# Shaping a minibinder against bacterial dCMP deaminase

The starting design was a helical minibinder of 80 residues, set against a bacterial dCMP deaminase.

Target sequence: MPDKPIPISAPTPGPEPSRPSWESYFMEITQLVAKRSTCTRRSVGAIIVKDKRILSTGYNGAPSGVSHCLDIGCLREHLNIASGERHELCRGIHAEQNAIIQAALHGVSIKGAALFCTNLPCSICAKMLINAGIKKIVYLSGYADRMSLDLLEEAGVSVVQSDFGNEEDRV

Starting design: DGDEEDEENAARFERAVEAFFIVMDAEYDELGDDEEREEYYANIVDSIAENAGDKDLKKELIENKDAILAAVKKLLEARR

The predicted pose of the binder on its target:
């Protein structure tokens, strides 16, 4: 196998002359993780990053082999129940929960880390992230959850909304 | 040999209890009663175990589920 398969004239020098910011880069990865979601209602992805290393990933949804949410467990969509309410009706795990638990099970510390999530965590997940020692949250989109934002700010957790791929992150 | 398996099992159990406690403590007050909590928490453990790629980790979560849930429940009650 050749050590140098790539010609120097690769098309990398296009109109994106610099590298995306670390935050945009990690958010792009987070969106890719969200594509693994098995939830019929919303695809959510999360990654946990410390010192520019991805420590863990997670996506939301029910385990494979569980019946359709509409059949048994996901009456929340039928009843227009907001995300993060009536947990007994949801058979899946949150992306944030998944990422936290997976890191811990593999013996990887996430204290002081940043969470990247496709959505602003709800107040329940915010409490969990605070207790896990997360110090920064970067999210792409989400409805205004006043309680979540207030909890995170009171706990001293930095919250940033990502512009994903925006040139402003480059600077 | 034997101390490696004991250390790995004990460390995995301790990490599992801590991880599930952090997650379940955050949701404690959002659930209506202890029966709803037990059912929901059991589902979380099952979901993590089913998605575990490591077959030894998956087996340990399944085999120790009740012990993990019992340990987490004691921590939840002590916090309250």
């Amino acid at each position: 196998m050749p050590d140098k398969p790539i010609p120097i004239s690769a098309p990398t020098p296009g109109p994106e002359p610099s590298r995306p910011s670390w935050e945009s880069y990690f958010m792009e990865i987070t969106q890719l993780v969200a594509k693994r979601s098995t939830c019929t209602r919303r695809s959510v992805g999360a990654i946990i990053v410390k010192d520019k290393r991805i420590l863990s990933t997670g996506y939301n949804g029910a385990p494979s082999g569980v019946s359709h949410c509409l059949d048994i467990g996901c009456l929340r969509e039928h009843l227009n129940i907001a995300s993060g309410e009536r947990h007994e009706l949801c058979r899946g795990i949150h992306a944030e929960q998944n990422a936290i638990i997976q890191a811990a099970l593999h013996g990887v510390s996430i204290k002081g880390a940043a969470l990247f999530c496709t959505n602003l965590p709800c107040s329940i997940c915010a409490k969990m992230l605070i207790n896990a020692g997360i110090k920064k949250i970067v999210y792409l989109s989400g409805y205004a959850d006043r309680m979540s934002l207030d909890l995170l700010e009171e706990a001293g957790v930095s919250v940033v909304q990502s512009d994903f791929g925006n040139e402003e992150d480059r600077v | 040999d034997g101390d490696e398996e004991d250390e790995e099992n004990a460390a995995r159990f301790e990490r599992a209890v801590e991880a599930f406690f952090i997650v379940m403590d955050a949701e404690y007050d959002e659930l209506g009663d202890d029966e709803e909590r037990e059912e929901y928490y059991a589902n979380i453990v099952d979901s993590i175990a089913e998605n575990a790629g490591d077959k030894d980790l998956k087996k340990e979560l399944i085999e120790n589920k009740d012990a993990i849930l019992a340990a987490v429940k004691k921590l939840l009650e002590a916090r309250r």

All structures here were computed, and every outcome is a prediction drawn from a modeled interface, not a measurement.

The binder's first helix lay along a largely hydrophobic surface. Its A19, F20, V23 and A26 covered target I101 and M128, while its R15 and E27 hydrogen-bonded to the target's A104 backbone and Q97, respectively. The second helix placed I48 against target I93, N98 and I101, and the third rested L57 and L61 on target L105.

Each mutant was compared with the reference, meaning the best design up to that point.

## Around target N98 and I101

N51->Q, in the binder's second helix, ranked better and became the reference. The asparagine had held no steady contact, whereas glutamine lay against target Y59 and hydrogen-bonded to target N98. The extra methylene probably brought the same amide group within reach of a partner.

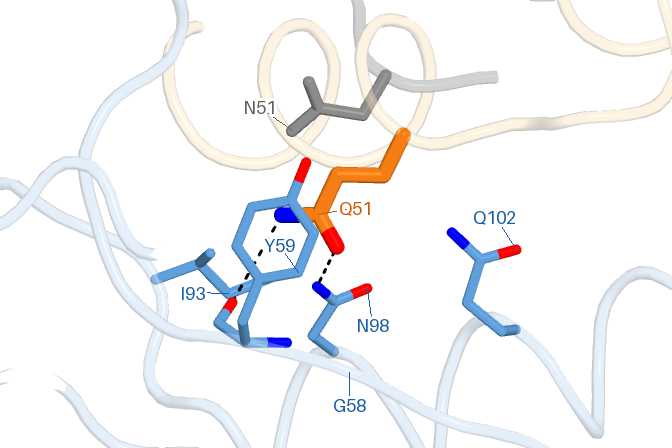
N51->Q is shown with the old side chain in gray, the new one in orange, and target residues including Y59 and N98 in blue. Each close-up shows one of several predicted models, with close polar atoms joined by dashes; the discussion ignores those that don't recur across predictions.

F20->Y, in the first helix, ranked lower and was dropped. Both rings rested on target I101, and the backbone of binder I48 gained a hydrogen bond to target Q102. These contacts did not explain the decline, though a hydroxyl can be costly to bury without a partner.

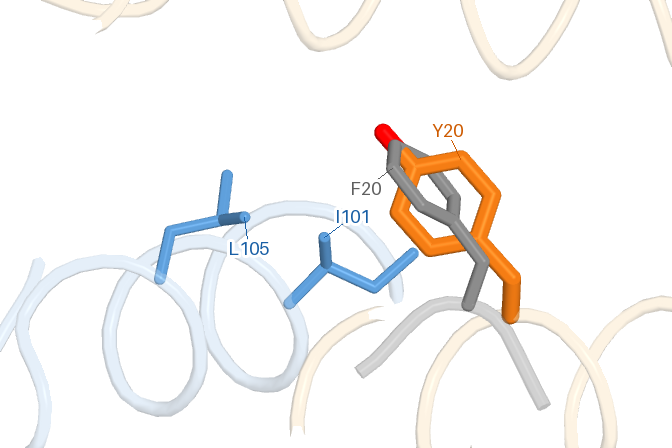
F20->Y is shown beside target I101 and L105.

## The first helix, from target I124 to L105

E27->S/E30->Q left the ranking about the same and was not kept. Both binder positions still touched target I124, but serine lacked the hydrogen bond to target Q97. Elsewhere, binder E39 gained a salt bridge to target R91. Either the lost bond mattered little or other changes offset it.

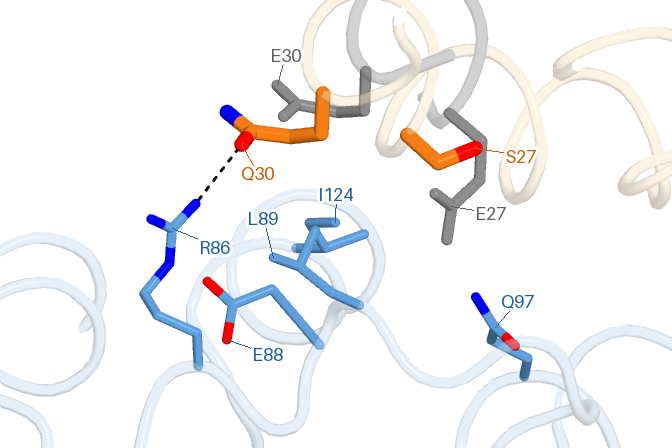
E27->S/E30->Q is shown with nearby target residues, including Q97 and I124.

A16->L made the design far more likely to bind, by the model, and was carried forward. Alanine had only grazed target L105, while leucine settled against both A104 and L105. Binder I22 also reached target N131, binder E27 met target M128, and the binder's I48 backbone bonded to target Q102. The larger hydrophobic side chain seemingly filled a gap and improved the seating of the whole helix.

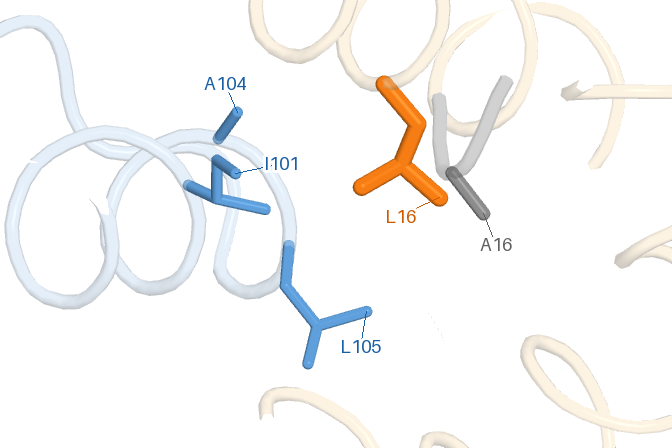
A16->L is shown against target I101, A104 and L105.

## The center, near target Q97 and Q102

I48->N, in the second helix, ranked about level with the reference, so isoleucine stayed. Asparagine gave up contact with target I93, remained against I101, and made side-chain hydrogen bonds to target N98 and Q102. Meanwhile, binder Q51 lost its bond to N98 and binder A19 left I101. This partly polar patch apparently accepted hydrogen bonding in exchange for hydrophobic contact.

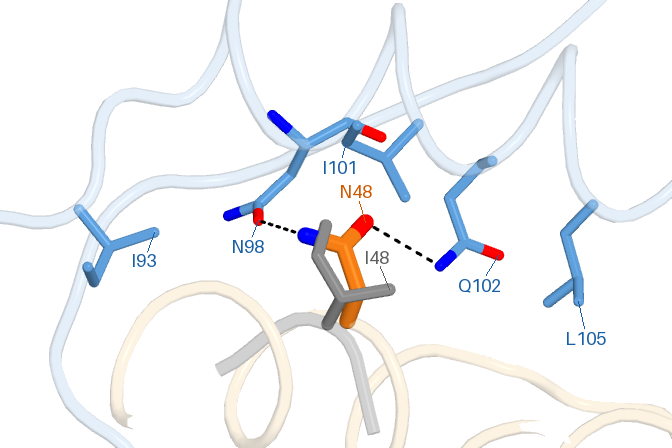
I48->N is shown among target I93, N98, I101 and Q102.

V23->Y was predicted to destabilize the complex greatly and was rejected. Tyrosine kept valine's contacts with target Q97, I101 and M128, reached I93, and even hydrogen-bonded to Q97. Along the same helix, however, binder L16, A19 and I22 lost their respective contacts with target A104, I101 and N131. The bulky ring may have propped the helix away, costing more than it gained locally.

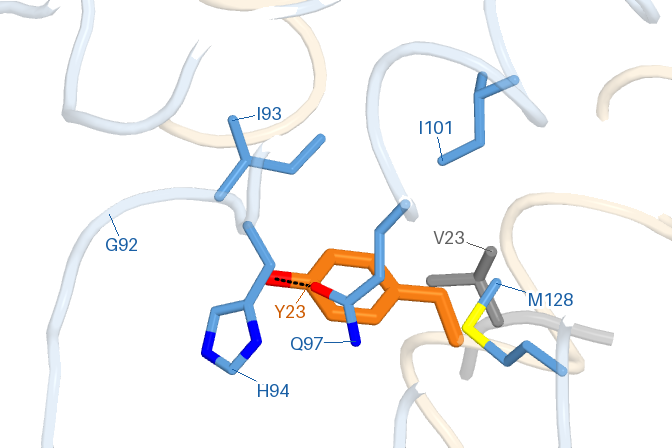
V23->Y is shown with target I93, Q97, I101 and M128.

## The second helix and the target's Y59 to S64 stretch

D46->L/S47->H ranked far worse and was discarded. In the reference, binder D46 had touched target P63 and binder S47 had touched target I93. The mutant could not be placed reliably on the target, so its contacts were unknown. Larger side chains might have crowded these target loops, but neither substitution could be blamed individually.

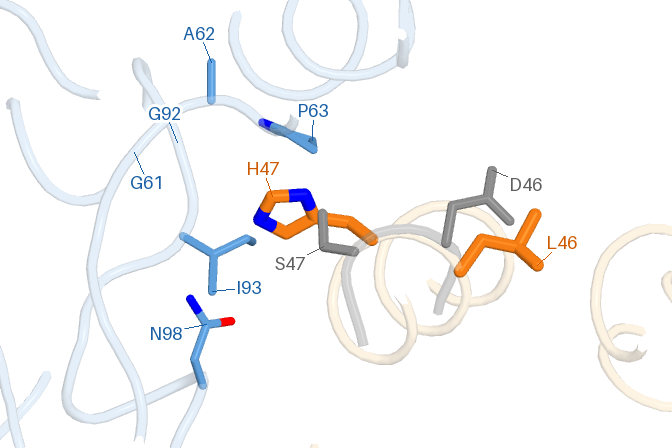
D46->L/S47->H is shown near target P63, G92 and I93.

With E36->Q/Q51->I, the design ranked far lower, and the reference stood. Binder position 36 had no stable contact in either form. Isoleucine at 51 touched target Y59 and N98 but could not reproduce glutamine's hydrogen bonds to the Y59 backbone and N98. Binder D46 also left target P63, and binder I48 left target Q102. Losing the amide at 51 was the likelier cause, although it was not tested alone.

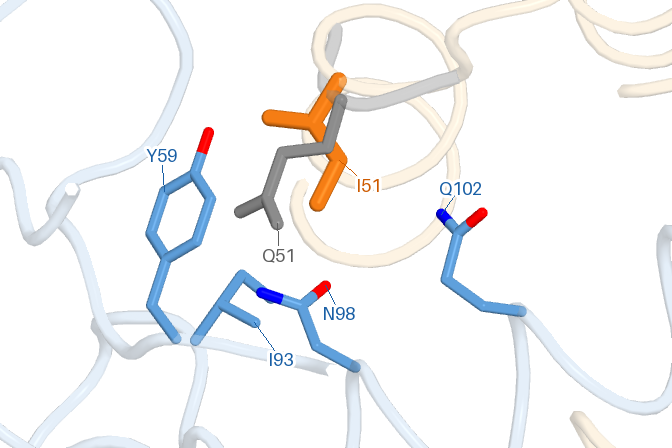
Q51->I is shown with target Y59, I93, N98 and Q102.

By the model, E50->Y was much less likely to bind, and it was set aside. Glutamate had touched and hydrogen-bonded to target S64, whereas tyrosine merely brushed target Y59. Contacts appeared elsewhere, including a bond from binder S47 to target N98, but the first helix lost interactions with target A104, Q97 and I124. The ring probably suited this polar edge poorly and shifted the binder.

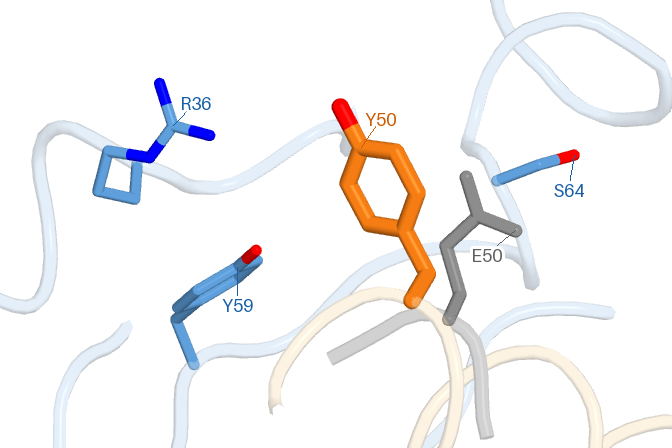
E50->Y is shown near target R36, Y59 and S64.

## From target Q97 out to the L105 edge

I44->E/E60->F was predicted to stabilize the complex, and both substitutions entered the reference. In the second helix, position 44 exchanged hydrophobic contact with target I93 for a hydrogen bond to target Q97. Position 60, in the third helix, made no lasting contact before or after. Binder R12 gained a bond to the target's L105 backbone, while binder A19 and I48 lost packing against target I101 and Q102, respectively. Pairing a carboxylate with the Q97 amide plausibly helped, but an indirect effect of F60 remained possible.

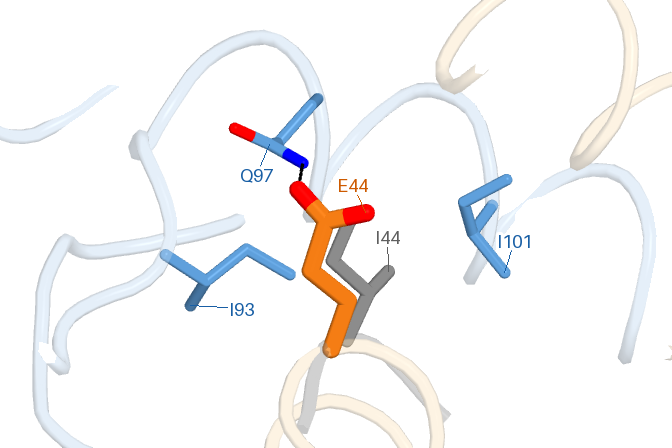
I44->E is shown beside target I93, Q97 and I101.

Y40->T/A52->L ranked worse and was not retained. In the second helix, tyrosine had skimmed target H87, C90 and G92, and threonine skimmed only C90. Leucine at loop position 52 pressed on target L105 more fully than alanine had, but binder L57 lost that contact, and the binder's I48 backbone lost its bond to target Q102. The leucines may have competed for space, though removing the ring could also have mattered.

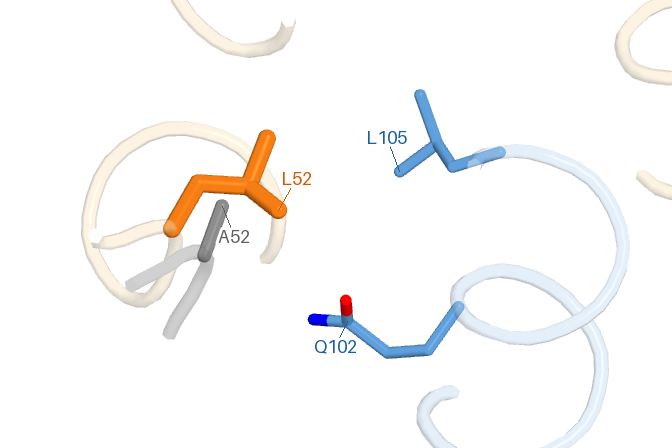
A52->L is shown next to target Q102 and L105.

R15->P left the design less likely to bind, by the model, so arginine remained. It had hydrogen-bonded to the target's A104 backbone and lain against G107, whereas proline scarcely reached A104. Proline cannot donate that bond and tends to distort helices, and either property could account for the result.

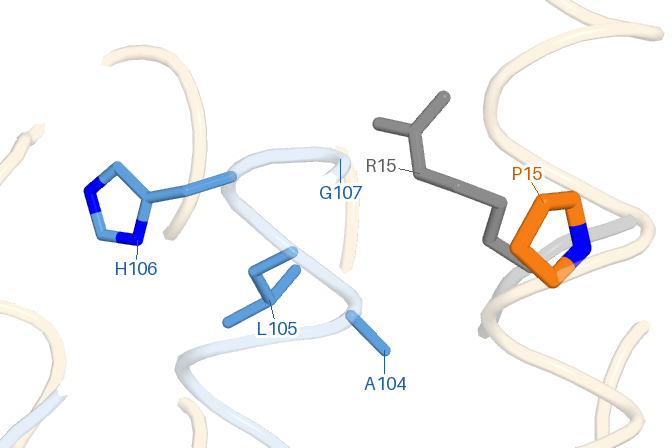
R15->P is shown with target A104, L105, H106 and G107.

R12->F, a turn earlier in the first helix, ranked much lower and was also dropped. Phenylalanine lay against target L105 where arginine had bonded to its backbone, and the binder's I48 backbone lost its bond to target Q102. As in the proline mutant, binder I22 gained target A132 while binder D46 left target P63. The backbone carbonyls at this end of the target helix seemed to favor hydrogen-bond donors.

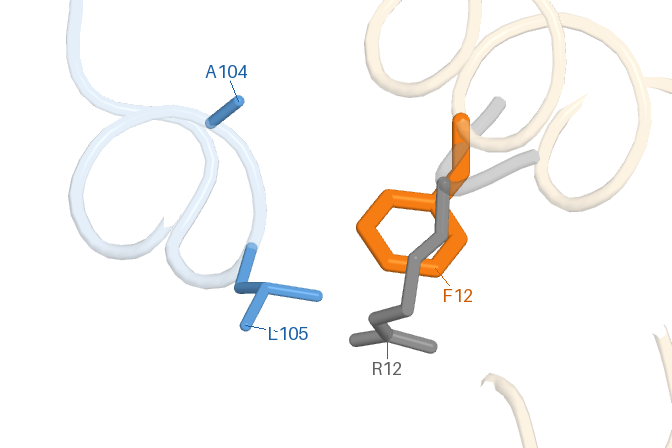
R12->F is shown beside target A104 and L105.

## Along the target's Q97 to H106 helix

I48->N/L57->S ranked higher and became the reference. Asparagine left target I93 and hydrogen-bonded to N98, keeping the I101 contact and the backbone bond to Q102. In the third helix, serine still touched target L105 but no longer H106. Binder E44 and Q51 now covered target I93, while packing against target P63 and S64 was lost. Because I48->N alone had been neutral earlier, the gain could have come from S57, from the pair, or from the new surroundings that included E44.

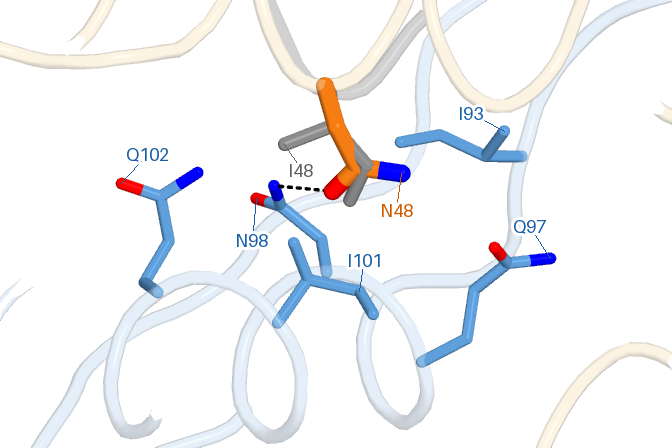
I48->N is shown with target I93, Q97, N98, I101 and Q102.

L16->V/S57->A made little difference to the ranking and was not adopted. Valine preserved leucine's contacts with target A104 and L105, and alanine, like serine, touched L105. Binder E50 also engaged target S64, and binder D54 met target H106. Valine apparently supplied enough bulk at position 16, where the original alanine had fallen short.

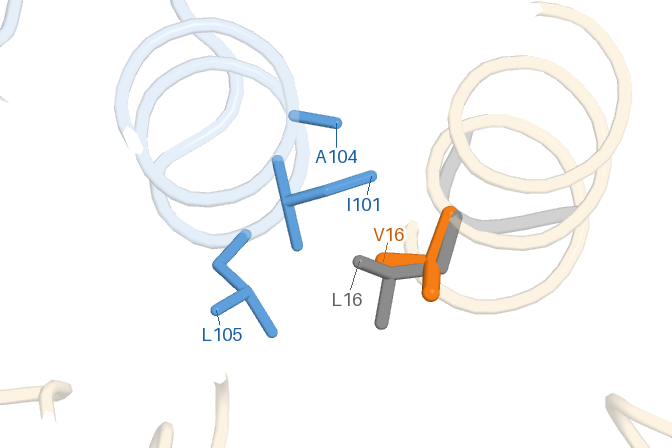
L16->V is shown against target I101, A104 and L105.

The N48->D mutant was about as likely to bind as the reference, by the model, and asparagine was kept. Aspartate stayed against target I101 and hydrogen-bonded to both Q97 and N98. However, its backbone bond to target Q102 disappeared, as did the bond from binder E27 to Q97. The polar network seemed to rearrange with no net benefit.

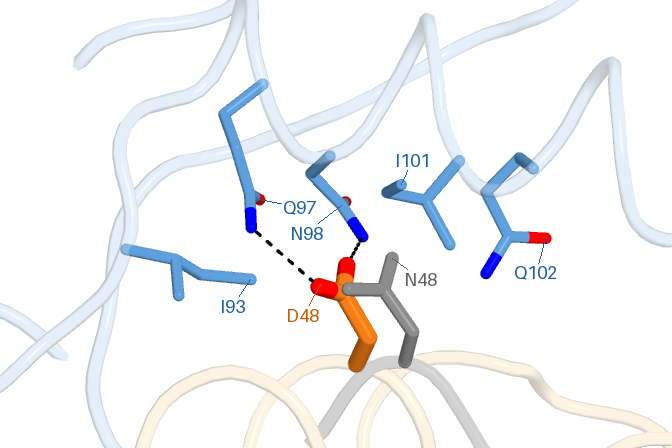
N48->D is shown among target Q97, N98, I101 and Q102.

## The whole interface

The best design overall was A16->L/I44->E/I48->N/N51->Q/L57->S/E60->F. It ranked far better than the start, and its interface was predicted with confidence.

Final design: DGDEEDEENAARFERLVEAFFIVMDAEYDELGDDEEREEYYANEVDSNAEQAGDKDSKKFLIENKDAILAAVKKLLEARR

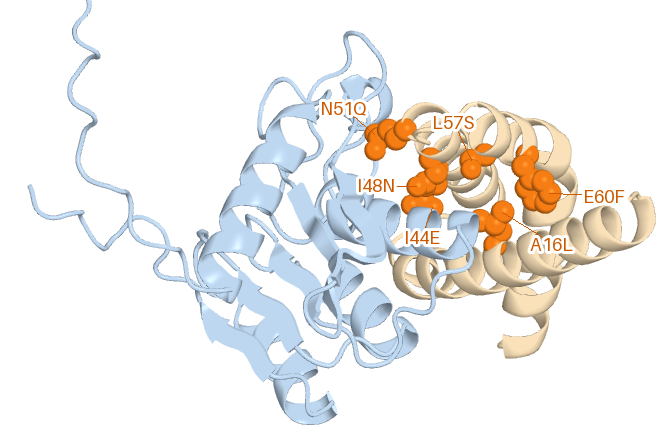
The final complex is shown with the target in pale blue, the binder in pale orange, and side chains that differ from the start as orange spheres.

The predictions favored a hydrophobic face on the binder's first helix: leucine or probably valine at 16 against target A104 and L105, phenylalanine at 20 on target I101, and a compact valine at 23 by target Q97 and M128. Arginine was preferred at binder positions 12 and 15, near the target's backbone carbonyls, although only R15 showed that bond in the final complex.

On the second helix, they favored polar side chains with sufficient reach, most clearly Q51 for target Y59 and N98. Binder E44 beside target Q97 and a small residue at 57 also fitted, but were tested only in paired substitutions. Binder position 48 tolerated isoleucine, asparagine or aspartate.

The predictions argued against tyrosine at binder positions 20, 23 and 50, phenylalanine at 12 and proline at 15. With less certainty about the individual cause, they also disfavored added bulk at 46, 47 and 52, threonine at 40, and loss of the amide at 51.